A binder for this site has to cover greasy side chains while accommodating the charged groups and backbone hydrogen-bonding groups that lie among them. Burying hydrocarbon is generally favorable, but taking water away from a polar group has a cost unless a new partner replaces it. The target is a surface-adhesin protein E-like domain-containing protein from Betaproteobacteria, and the binder is a 123-residue nanobody.

Target sequence: MKTWASLFVILVLLGVMSWYWQSWDRNPEQKGKFQVYQSSDKLELSLDLDAIANVNEGFVRFVNQERFAATKQEPGLGISYQVRRLEGRADCKTRQYAFVNTSYWSAEGKHIYTQMFQLQRFNWTFVPVEPDSIADTMLQIVCRMAPEAPRQNIE

Starting nanobody: EVQLLESGGGEVQPGGSLRLSCAASGFTFSSSDMSWYRQAPGKQREWVSTIFYSGNTGYAESVKGRFTISRDNAKNTLYLQMSSLRAEDTAVYYCAKLKTYGGLQLLGDEPYWGQGTLVTVKP

Co-folded model of the target and the binder:
């Protein structure tokens, strides 16, 4: 009878170890921070859920990430990158958004460049979203999380 | 290369009408969302109206019921029919197209802009 109990314990431990290694081997760039909301073979779109915050004038701050399958060039900056992170402002009342700053990253998550200054308010271009569009999916996540997000005293 | 050329601006009396056109080239017009924006002297550029590739439309509250956005995919042309014009509608009007990559909208890029067409509503 001890042989059967030992075999069962070994099988359970092998199952637990397999589950542990699968969980541990997850893509580290997906752990704990970015939620993918749309993808294709050339581009993946995600949100930094920890960056969502209520800011001045009733806007919601958010960070959108674009991950490109191929290396991109930004000739004006003399850089190559595969990831772009875009800081935005959402107006959840009017269902519009604007992006106000950009940073550039490697595929492995290494920082390359961040624009020195956020765009001035009068240079923000607010863009409306269509129901059920890709941008609507982004805005639904941002605005759904806003009530419980922290407050930051920024523009 | 994306090109947008607005036309149809001019002077009009209060209560009058104008139709703006935007000739588009360098992209697949029928699969693109197209917008009108305007900028009054000394003011921030503001959204006026969008027609989505689905055919759905949206309007800023200040222009609802007075302006109608439309498109002609065969002519690659975007239109804005403006009616019941007011002095506060005086602005340079811009045609705009959102950028895409790999079949997805590039949400973080500035739109492509036309050069603008001036609409003046006499006081």
């Amino acid at each position: 009878m001890k042989t059967w109990a030992s075999l069962f314990v070994i099988l359970v431990l092998l199952g637990v170890m397999s589950w542990y290694w699968q969980s541990w081997d997850r893509n580290p760039e997906q752990k704990g921070k970015f939620q993918v909301y749309q993808s294709s073979d050339k581009l993946e779109l995600s949100l930094d859920l920890d960056a969502i915050a209520n800011v001045n004038e009733g806007f919601v701050r958010f960070v959108n990430q674009e991950r490109f399958a191929a290396t991109k060039q930004e000739p004006g900056l003399g850089i190559s990158y595969q990831v772009r992170r875009l800081e935005g402002r959402a107006d959840c009342k009017t269902r519009q958004y604007a992006f106000v700053n950009t940073s550039y990253w490697s595929a492995e998550g290494k920082h390359i460049y961040t624009q020195m200054f956020q765009l001035q308010r009068f240079n923000w271009t607010f863009v409306p979203v269509e129901p059920d569009s890709i941008a609507d999916t982004m805005l639904q996540i941002v605005c759904r999380m806003a009530p419980e997000a922290p407050r930051q005293n920024i523009e | 290369e994306v090109q947008l050329l607005e036309s149809g601006g001019g002077e009009v009396q209060p209560g009058g009408s104008l139709r703006l056109s935007c000739a588009a080239s360098g992209f697949t017009f029928s699969s693109s969302d197209m917008s009108w924006y305007r900028q009054a002297p000394g003011k921030q550029r503001e959204w006026v109206s969008t027609i989505f590739y689905s055919g759905n439309t949206g309007y800023a509250e200040s222009v609802k019921g007075r302006f109608t956005i439309s498109r002609d995919n065969a002519k690659n042309t975007l239109y804005l029919q403006m009616s019941s014009l007011r002095a506060e509608d005086t602005a340079v009007y811009y045609c705009a197209k959102l950028k895409t990559y790999g079949g997805l909208q590039l949400l973080g890029d500035e739109p492509y802009w036309g050069q603008g067409t001036l609409v003046t509503v006499k006081p």

All structures and effects on binding described here are computed predictions, not measurements. Residues are numbered sequentially along each chain, not by an antibody scheme, and CDR2 and CDR3 are binding loops carried on the nanobody's framework.

## Round 1: positions 106 and 107

Q: Does substituting L to I at position 106 and L to A at position 107, both in CDR3, enhance binding over the starting design?

A: Yes, predicted binding improves greatly. Originally, L106 rests on target F68, and L107 on target Y97, F99, A135 and M138. The nanobody now shifts: I106 meets target L43 and E66, while A107 touches target F68 and R84 and hydrogen bonds through its backbone to E66. Binder Y101 moves onto target L43, L45 and I134. The smaller alanine may permit this seating, though neither substitution is tested alone. This variant becomes the current lead.

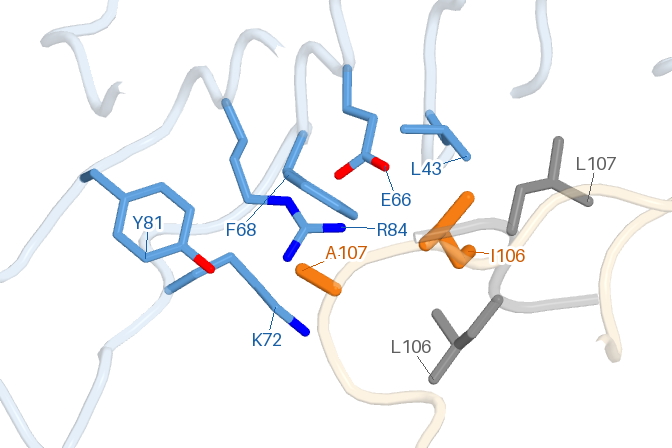
L to I at position 106 and L to A at position 107 near target L43, E66, F68 and R84, with the old binder laid onto the new pose, old side chains gray, new ones orange and target residues blue. Each close-up shows one of several predicted models, with close polar atoms joined by dashes; the text follows the consensus of the predictions, so the two can differ.

## Round 2: positions 52 and 103

Q: With F to N at position 52 and G to Y at position 103, does the binder become less sticky?

A: Yes, it is predicted to be far less sticky. In the current lead, F52 in CDR2 lies against target E130, and the G103 backbone in CDR3 hydrogen bonds to target Y97. The variant cannot be placed reliably, so lost ring packing and a crowded loop are only possible explanations.

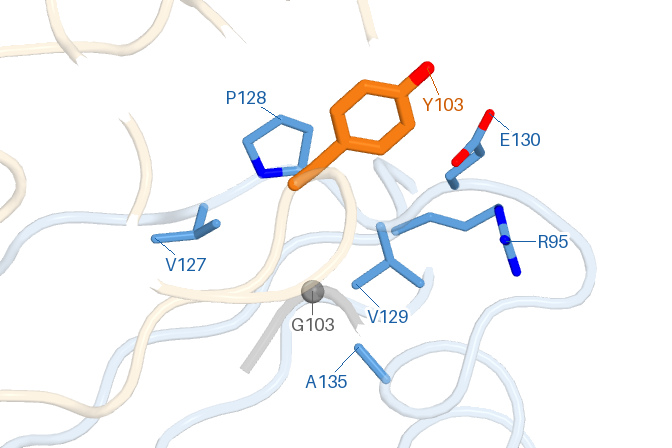
G to Y at position 103, laid onto the earlier pose near target V127, P128, E130 and A135.

## Round 3: position 52

Q: Is F to W at position 52 predicted to strengthen or weaken binding?

A: It is predicted to strengthen it. Phenylalanine reaches only target E130, whereas tryptophan also covers P128 and V129 in the same target loop. Its larger ring system probably buries more nonpolar surface. W52 joins the current lead.

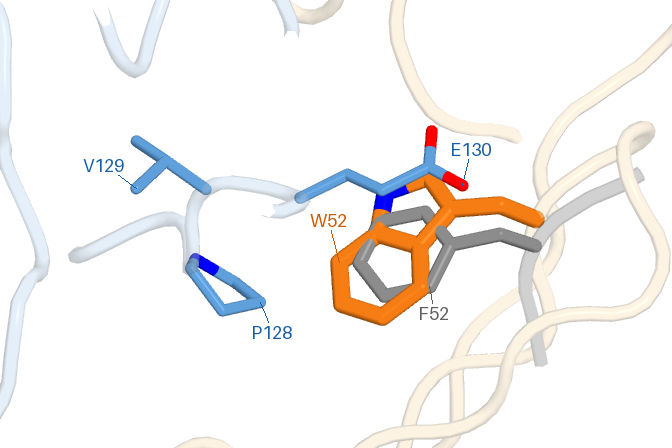
F to W at position 52 beside target P128, V129 and E130.

## Round 4: positions 103 and 107

Q: Is G to W at position 103, with A to E at position 107, harmful or helpful to the complex?

A: Very harmful, by prediction. Binder G103 had offered its backbone to target Y97, and A107 had touched target F68 and R84. No dependable arrangement emerges for the variant. Either bulk in place of a flexible glycine or charge in place of a methyl group could be responsible.

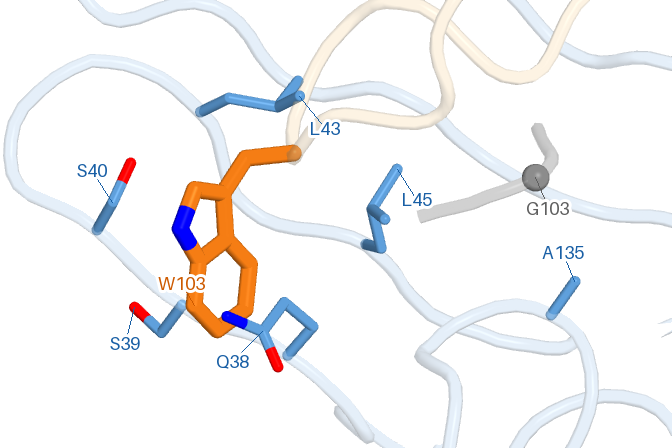
G to W at position 103, laid onto the earlier pose near target Q38, S40, L43 and L45.

## Round 5: positions 99 and 106

Q: Does K to V at position 99, with I to L at position 106, enhance binding?

A: Yes, modelled binding improves. Neither lysine nor valine at CDR3 position 99 keeps a lasting contact with the target. I106 touches target L43 and E66, and the restored leucine only E66, so the contacts do not explain the gain. Both substitutions enter the current lead.

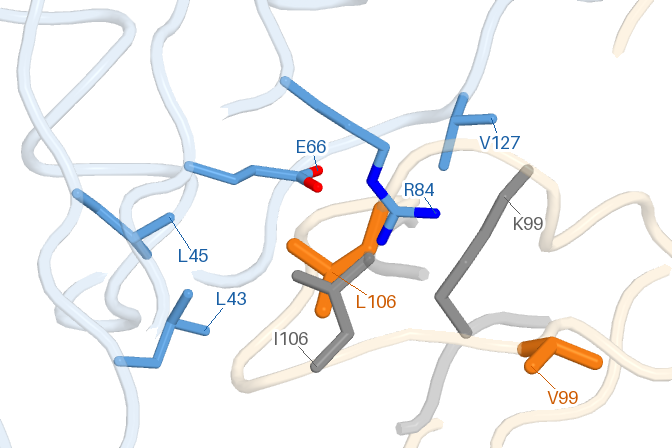
K to V at position 99 and I to L at position 106, with target L43, E66 and V127.

## Round 6: positions 52 and 107

Q: With W to N at position 52 and A to E at position 107, is the binder less sticky?

A: Yes, much less so in the prediction, and its placement becomes uncertain. Asparagine lacks the ring that covers target P128 through E130. Binder A107 now nestles against target R84 and L86, with backbone hydrogen bonds to E66 and R84. Glutamate could crowd that space or be repelled by E66.

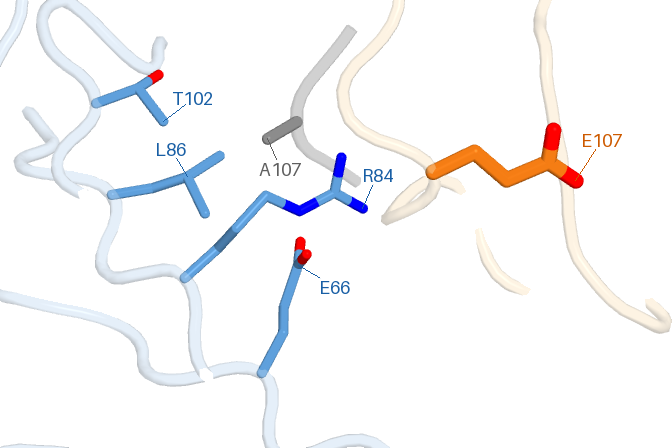
A to E at position 107, laid onto the earlier pose near target E66, R84 and L86.

## Round 7: positions 105 and 106

Q: Is Q to L at position 105, with L to G at position 106, expected to strengthen or weaken binding?

A: It is expected to weaken it. The backbone hydrogen bond to target Y97 passes from binder Q105 to G106, and L105 only grazes the target. Position 106 stops touching target E66, and binder Y101 leaves target L45 and I134, suggesting a less snug CDR3.

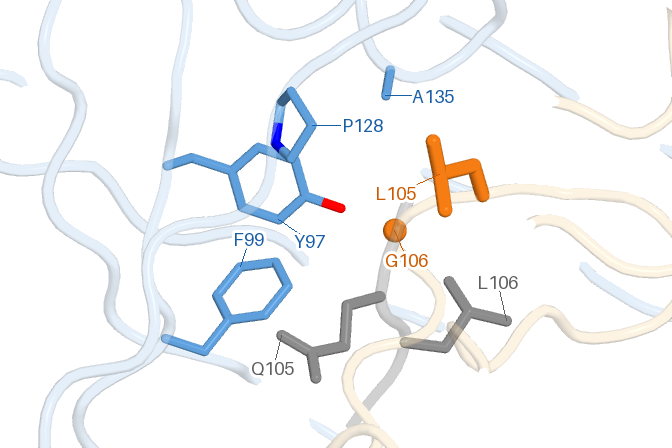
Q to L at position 105 and L to G at position 106 near target Y97, P128 and A135, with the old binder laid onto the new pose.

## Round 8: position 101

Q: Is Y to L at position 101 harmful or helpful?

A: It is computed to be very harmful. Y101 in CDR3 covers target L43, L45 and I134, while leucine finds no consistent partner. Binder L106 and A107 also lose their contacts with target E66. Being hydrophobic is apparently insufficient here, and the ring's reach and shape may brace the loop.

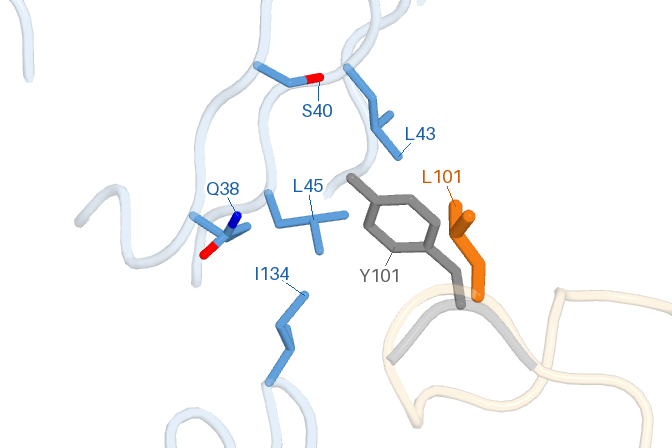
Y to L at position 101 near target L43, L45 and I134.

## Round 9: positions 101 and 104

Q: Does Y to I at position 101, with L to K at position 104, enhance binding?

A: No, predicted binding falls. The nanobody shifts, and I101 meets target F68 instead of the tyrosine's patch. Binder L104 had sat among target Y37, I134, A135 and M138, a nonpolar pocket probably unsuited to lysine, which holds no regular contact. A salt bridge gained between binder D109 and target R84 may soften the loss.

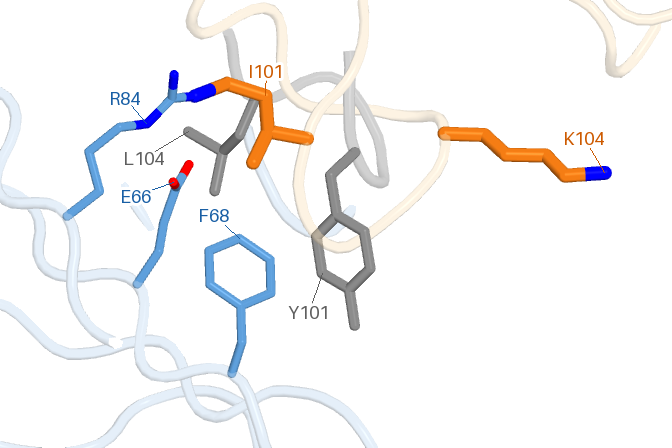
Y to I at position 101 and L to K at position 104 near target E66, F68 and R84, with the old binder laid onto the new pose.

## Round 10: positions 52 and 107

Q: With W to I at position 52 and A to D at position 107, does stickiness drop?

A: Yes, predicted stickiness drops sharply, with no trustworthy placement. Isoleucine probably covers less of target P128 through E130 than tryptophan does. Aspartate would bring negative charge to where alanine's backbone meets target E66, itself an acid.

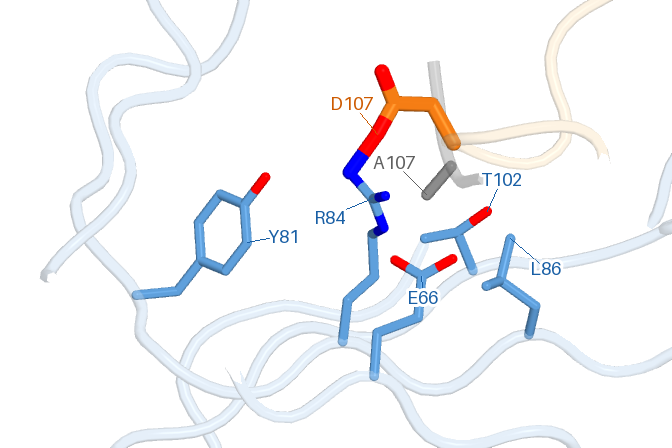
A to D at position 107 with target E66, R84 and L86.

## Round 11: positions 56 and 107

Q: Is N to Q at position 56, with A to D at position 107, predicted to strengthen or weaken binding?

A: It is predicted to weaken it greatly. The nanobody sits differently, and Q56 in CDR2 loses asparagine's hydrogen bond to target E130. Binder D107 hydrogen bonds to target S40, abandoning E66, R84 and L86. Acids at 107 keep faring badly, though always alongside another substitution.

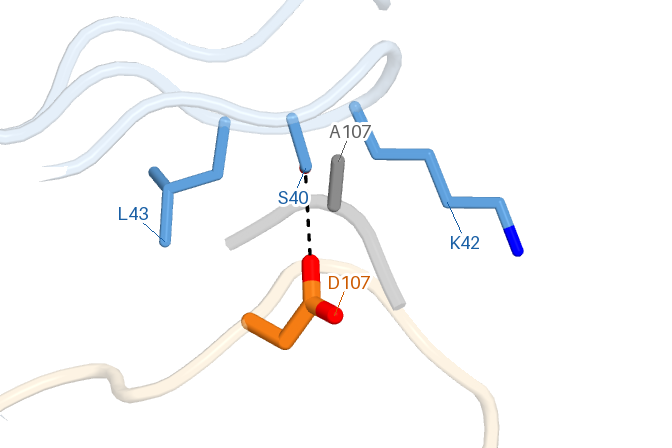
A to D at position 107 near target S40, K42 and L43, with the old binder laid onto the new pose.

## Round 12: positions 52 and 106

Q: Is W to Y at position 52, with L to N at position 106, harmful or helpful?

A: Very harmful to the modelled complex. The binder adopts another orientation, with Y52 on target E74, G76 and L77 instead of P128 through E130. N106 loses leucine's contact with target E66. The tyrosine's new hydrogen bonds apparently cannot make up for the former fit.

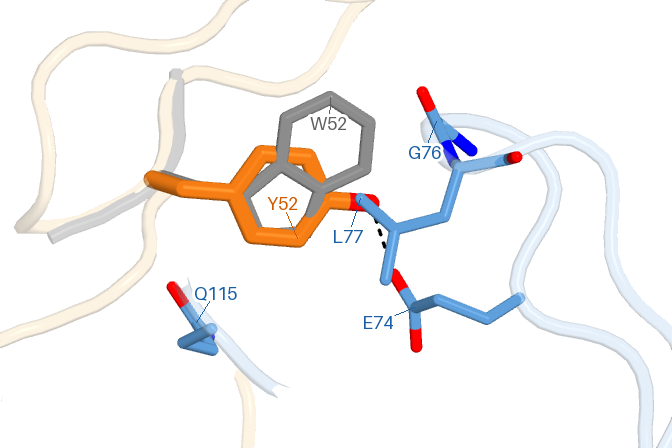
W to Y at position 52 near target E74, G76 and L77, with the old binder laid onto the new pose.

## Round 13: positions 52 and 107

Q: Does W to K at position 52, with A to L at position 107, enhance binding?

A: No, computed binding is much poorer, and no reliable arrangement appears. Lysine could in principle pair with target E130, but it gives up tryptophan's flat face. Leucine may be too large for alanine's place beside target R84 and L86.

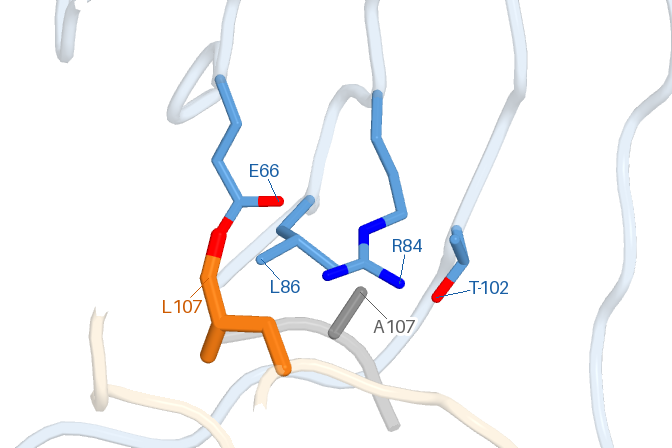
A to L at position 107 with target E66, R84 and L86.

## Round 14: positions 52 and 107

Q: With W to Y at position 52 and A to V at position 107, does the binder become less sticky?

A: Yes, it is expected to be far less sticky. Y52 keeps target E130 but loses P128 and V129, and binder S54 loses its hydrogen bond to E130. V107 only brushes target R84, without alanine's backbone bonds. These modest substitutions seem to loosen both loops at once.

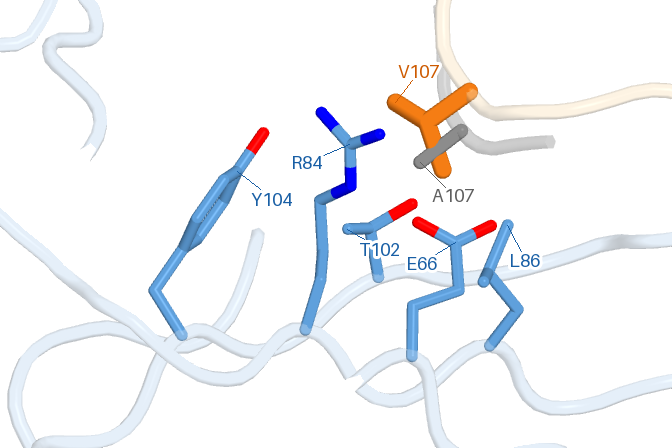
A to V at position 107 near target E66, R84 and L86.

## Round 15: position 106

Q: Is L to A at position 106 predicted to strengthen or weaken binding?

A: It is predicted to weaken it severely. Leucine leans on target E66, while alanine hardly reaches E66 or R84. Binder G102 and G103 also lose their backbone bonds to target I134, A135 and Y97. Leucine may help position the loop, although size cannot be the whole story, since glycine paired with L105 costs less in round 7.

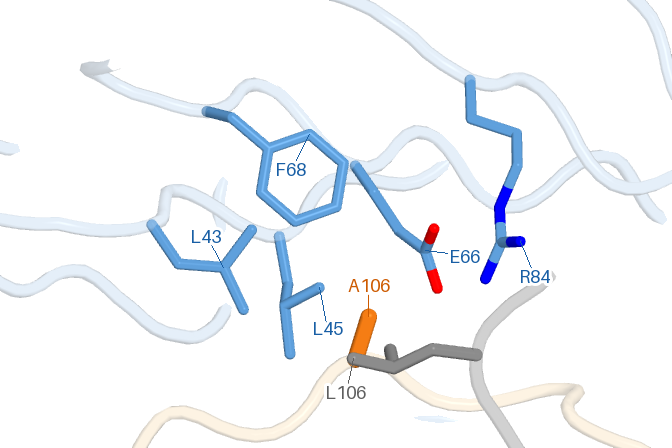
L to A at position 106 near target E66, F68 and R84.

## Round 16: position 54

Q: Is S to Y at position 54 harmful or helpful?

A: Strongly harmful, according to the prediction. S54 in CDR2 hydrogen bonds to target E130. Tyrosine carries its hydroxyl much farther out, on a ring that may not fit, but the variant's placement is too uncertain to confirm this.

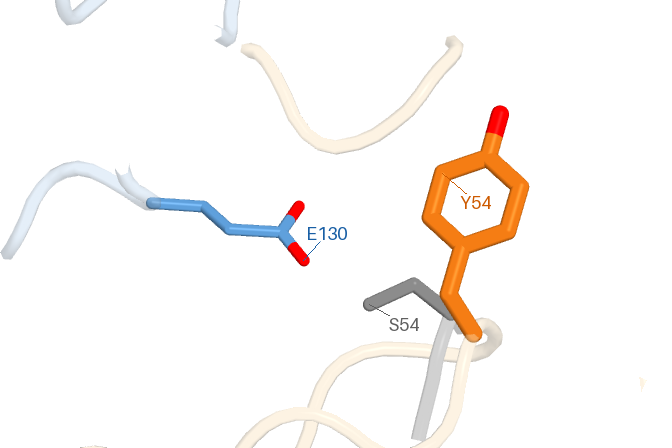
S to Y at position 54, laid onto the earlier pose beside target E130.

## Round 17: position 107

Q: Does A to I at position 107 enhance binding?

A: No, it reduces predicted binding. Isoleucine only skims target R84, losing alanine's contact with target L86 and its backbone bonds to E66 and R84. Binder Y101 also slips off target L45. This lone substitution suggests that extra bulk at 107 holds the backbone away from its partners.

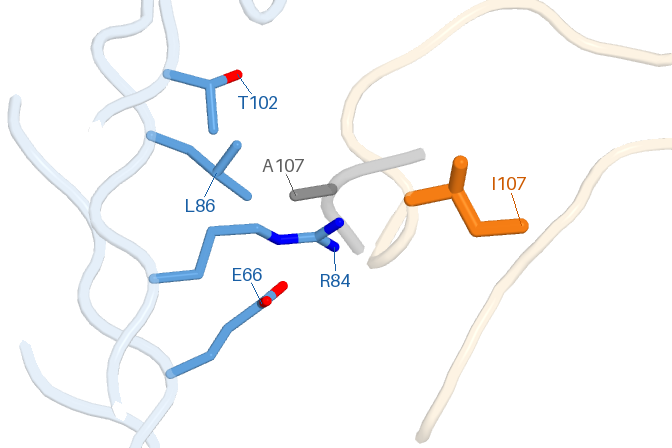
A to I at position 107 near target E66, R84 and L86.

## Round 18: positions 52 and 104

Q: With W to L at position 52 and L to M at position 104, is the binder less sticky?

A: Yes, predicted stickiness falls steeply. Binder W52 had covered target P128 through E130, and L104 had filled the pocket at target Y37, I134, A135 and M138. Both replacements are hydrophobic, which hints that shape matters, but the variant has no dependable placement and neither substitution can be blamed alone.

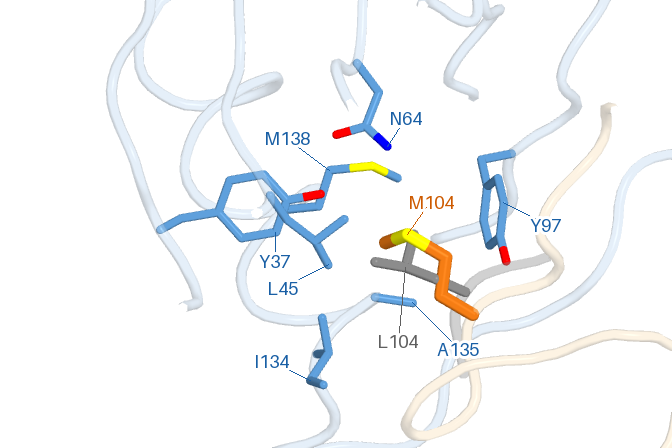
L to M at position 104 with target Y37, I134, A135 and M138.

## What this target wants

The best design overall is the lead from round 5, confidently placed on the target and predicted to bind far better than the start. It carries F to W at position 52, K to V at position 99 and L to A at position 107.

Final nanobody: EVQLLESGGGEVQPGGSLRLSCAASGFTFSSSDMSWYRQAPGKQREWVSTIWYSGNTGYAESVKGRFTISRDNAKNTLYLQMSSLRAEDTAVYYCAKLVTYGGLQLAGDEPYWGQGTLVTVKP

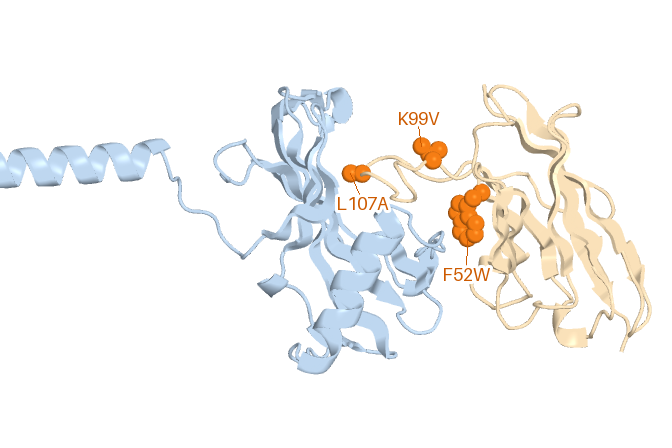
The whole final complex, with the target pale blue, the binder pale orange and side chains that differ from the start as orange spheres.

The predictions favor a CDR3 that combines hydrophobic anchors with small residues that let the backbone approach. Tyrosine at 101 covers target L43, L45 and I134, leucine at 104 occupies the pocket by target M138, and leucine at 106 rests on target E66. Glycines at 102 and 103, glutamine at 105 and alanine at 107 supply backbone hydrogen bonds. Single substitutions support the choices at 101, 106 and 107, while evidence at 99, 103, 104 and 105 comes only from pairs.

In CDR2, the predictions favor a broad tryptophan at 52 over target P128 through E130, with short polar side chains at 54 and 56 bonding to E130. The binder's framework residues Y37, Q44, W47 and W113 extend the interface along target R121 through P128, but are not varied.

The predictions weigh against bulk at 54 or 107, a smaller side chain at 52 or 106, and loss of the ring at 101. More tentatively, they also disfavor acids at 107, aromatic rings at 103 and positive charge at 104.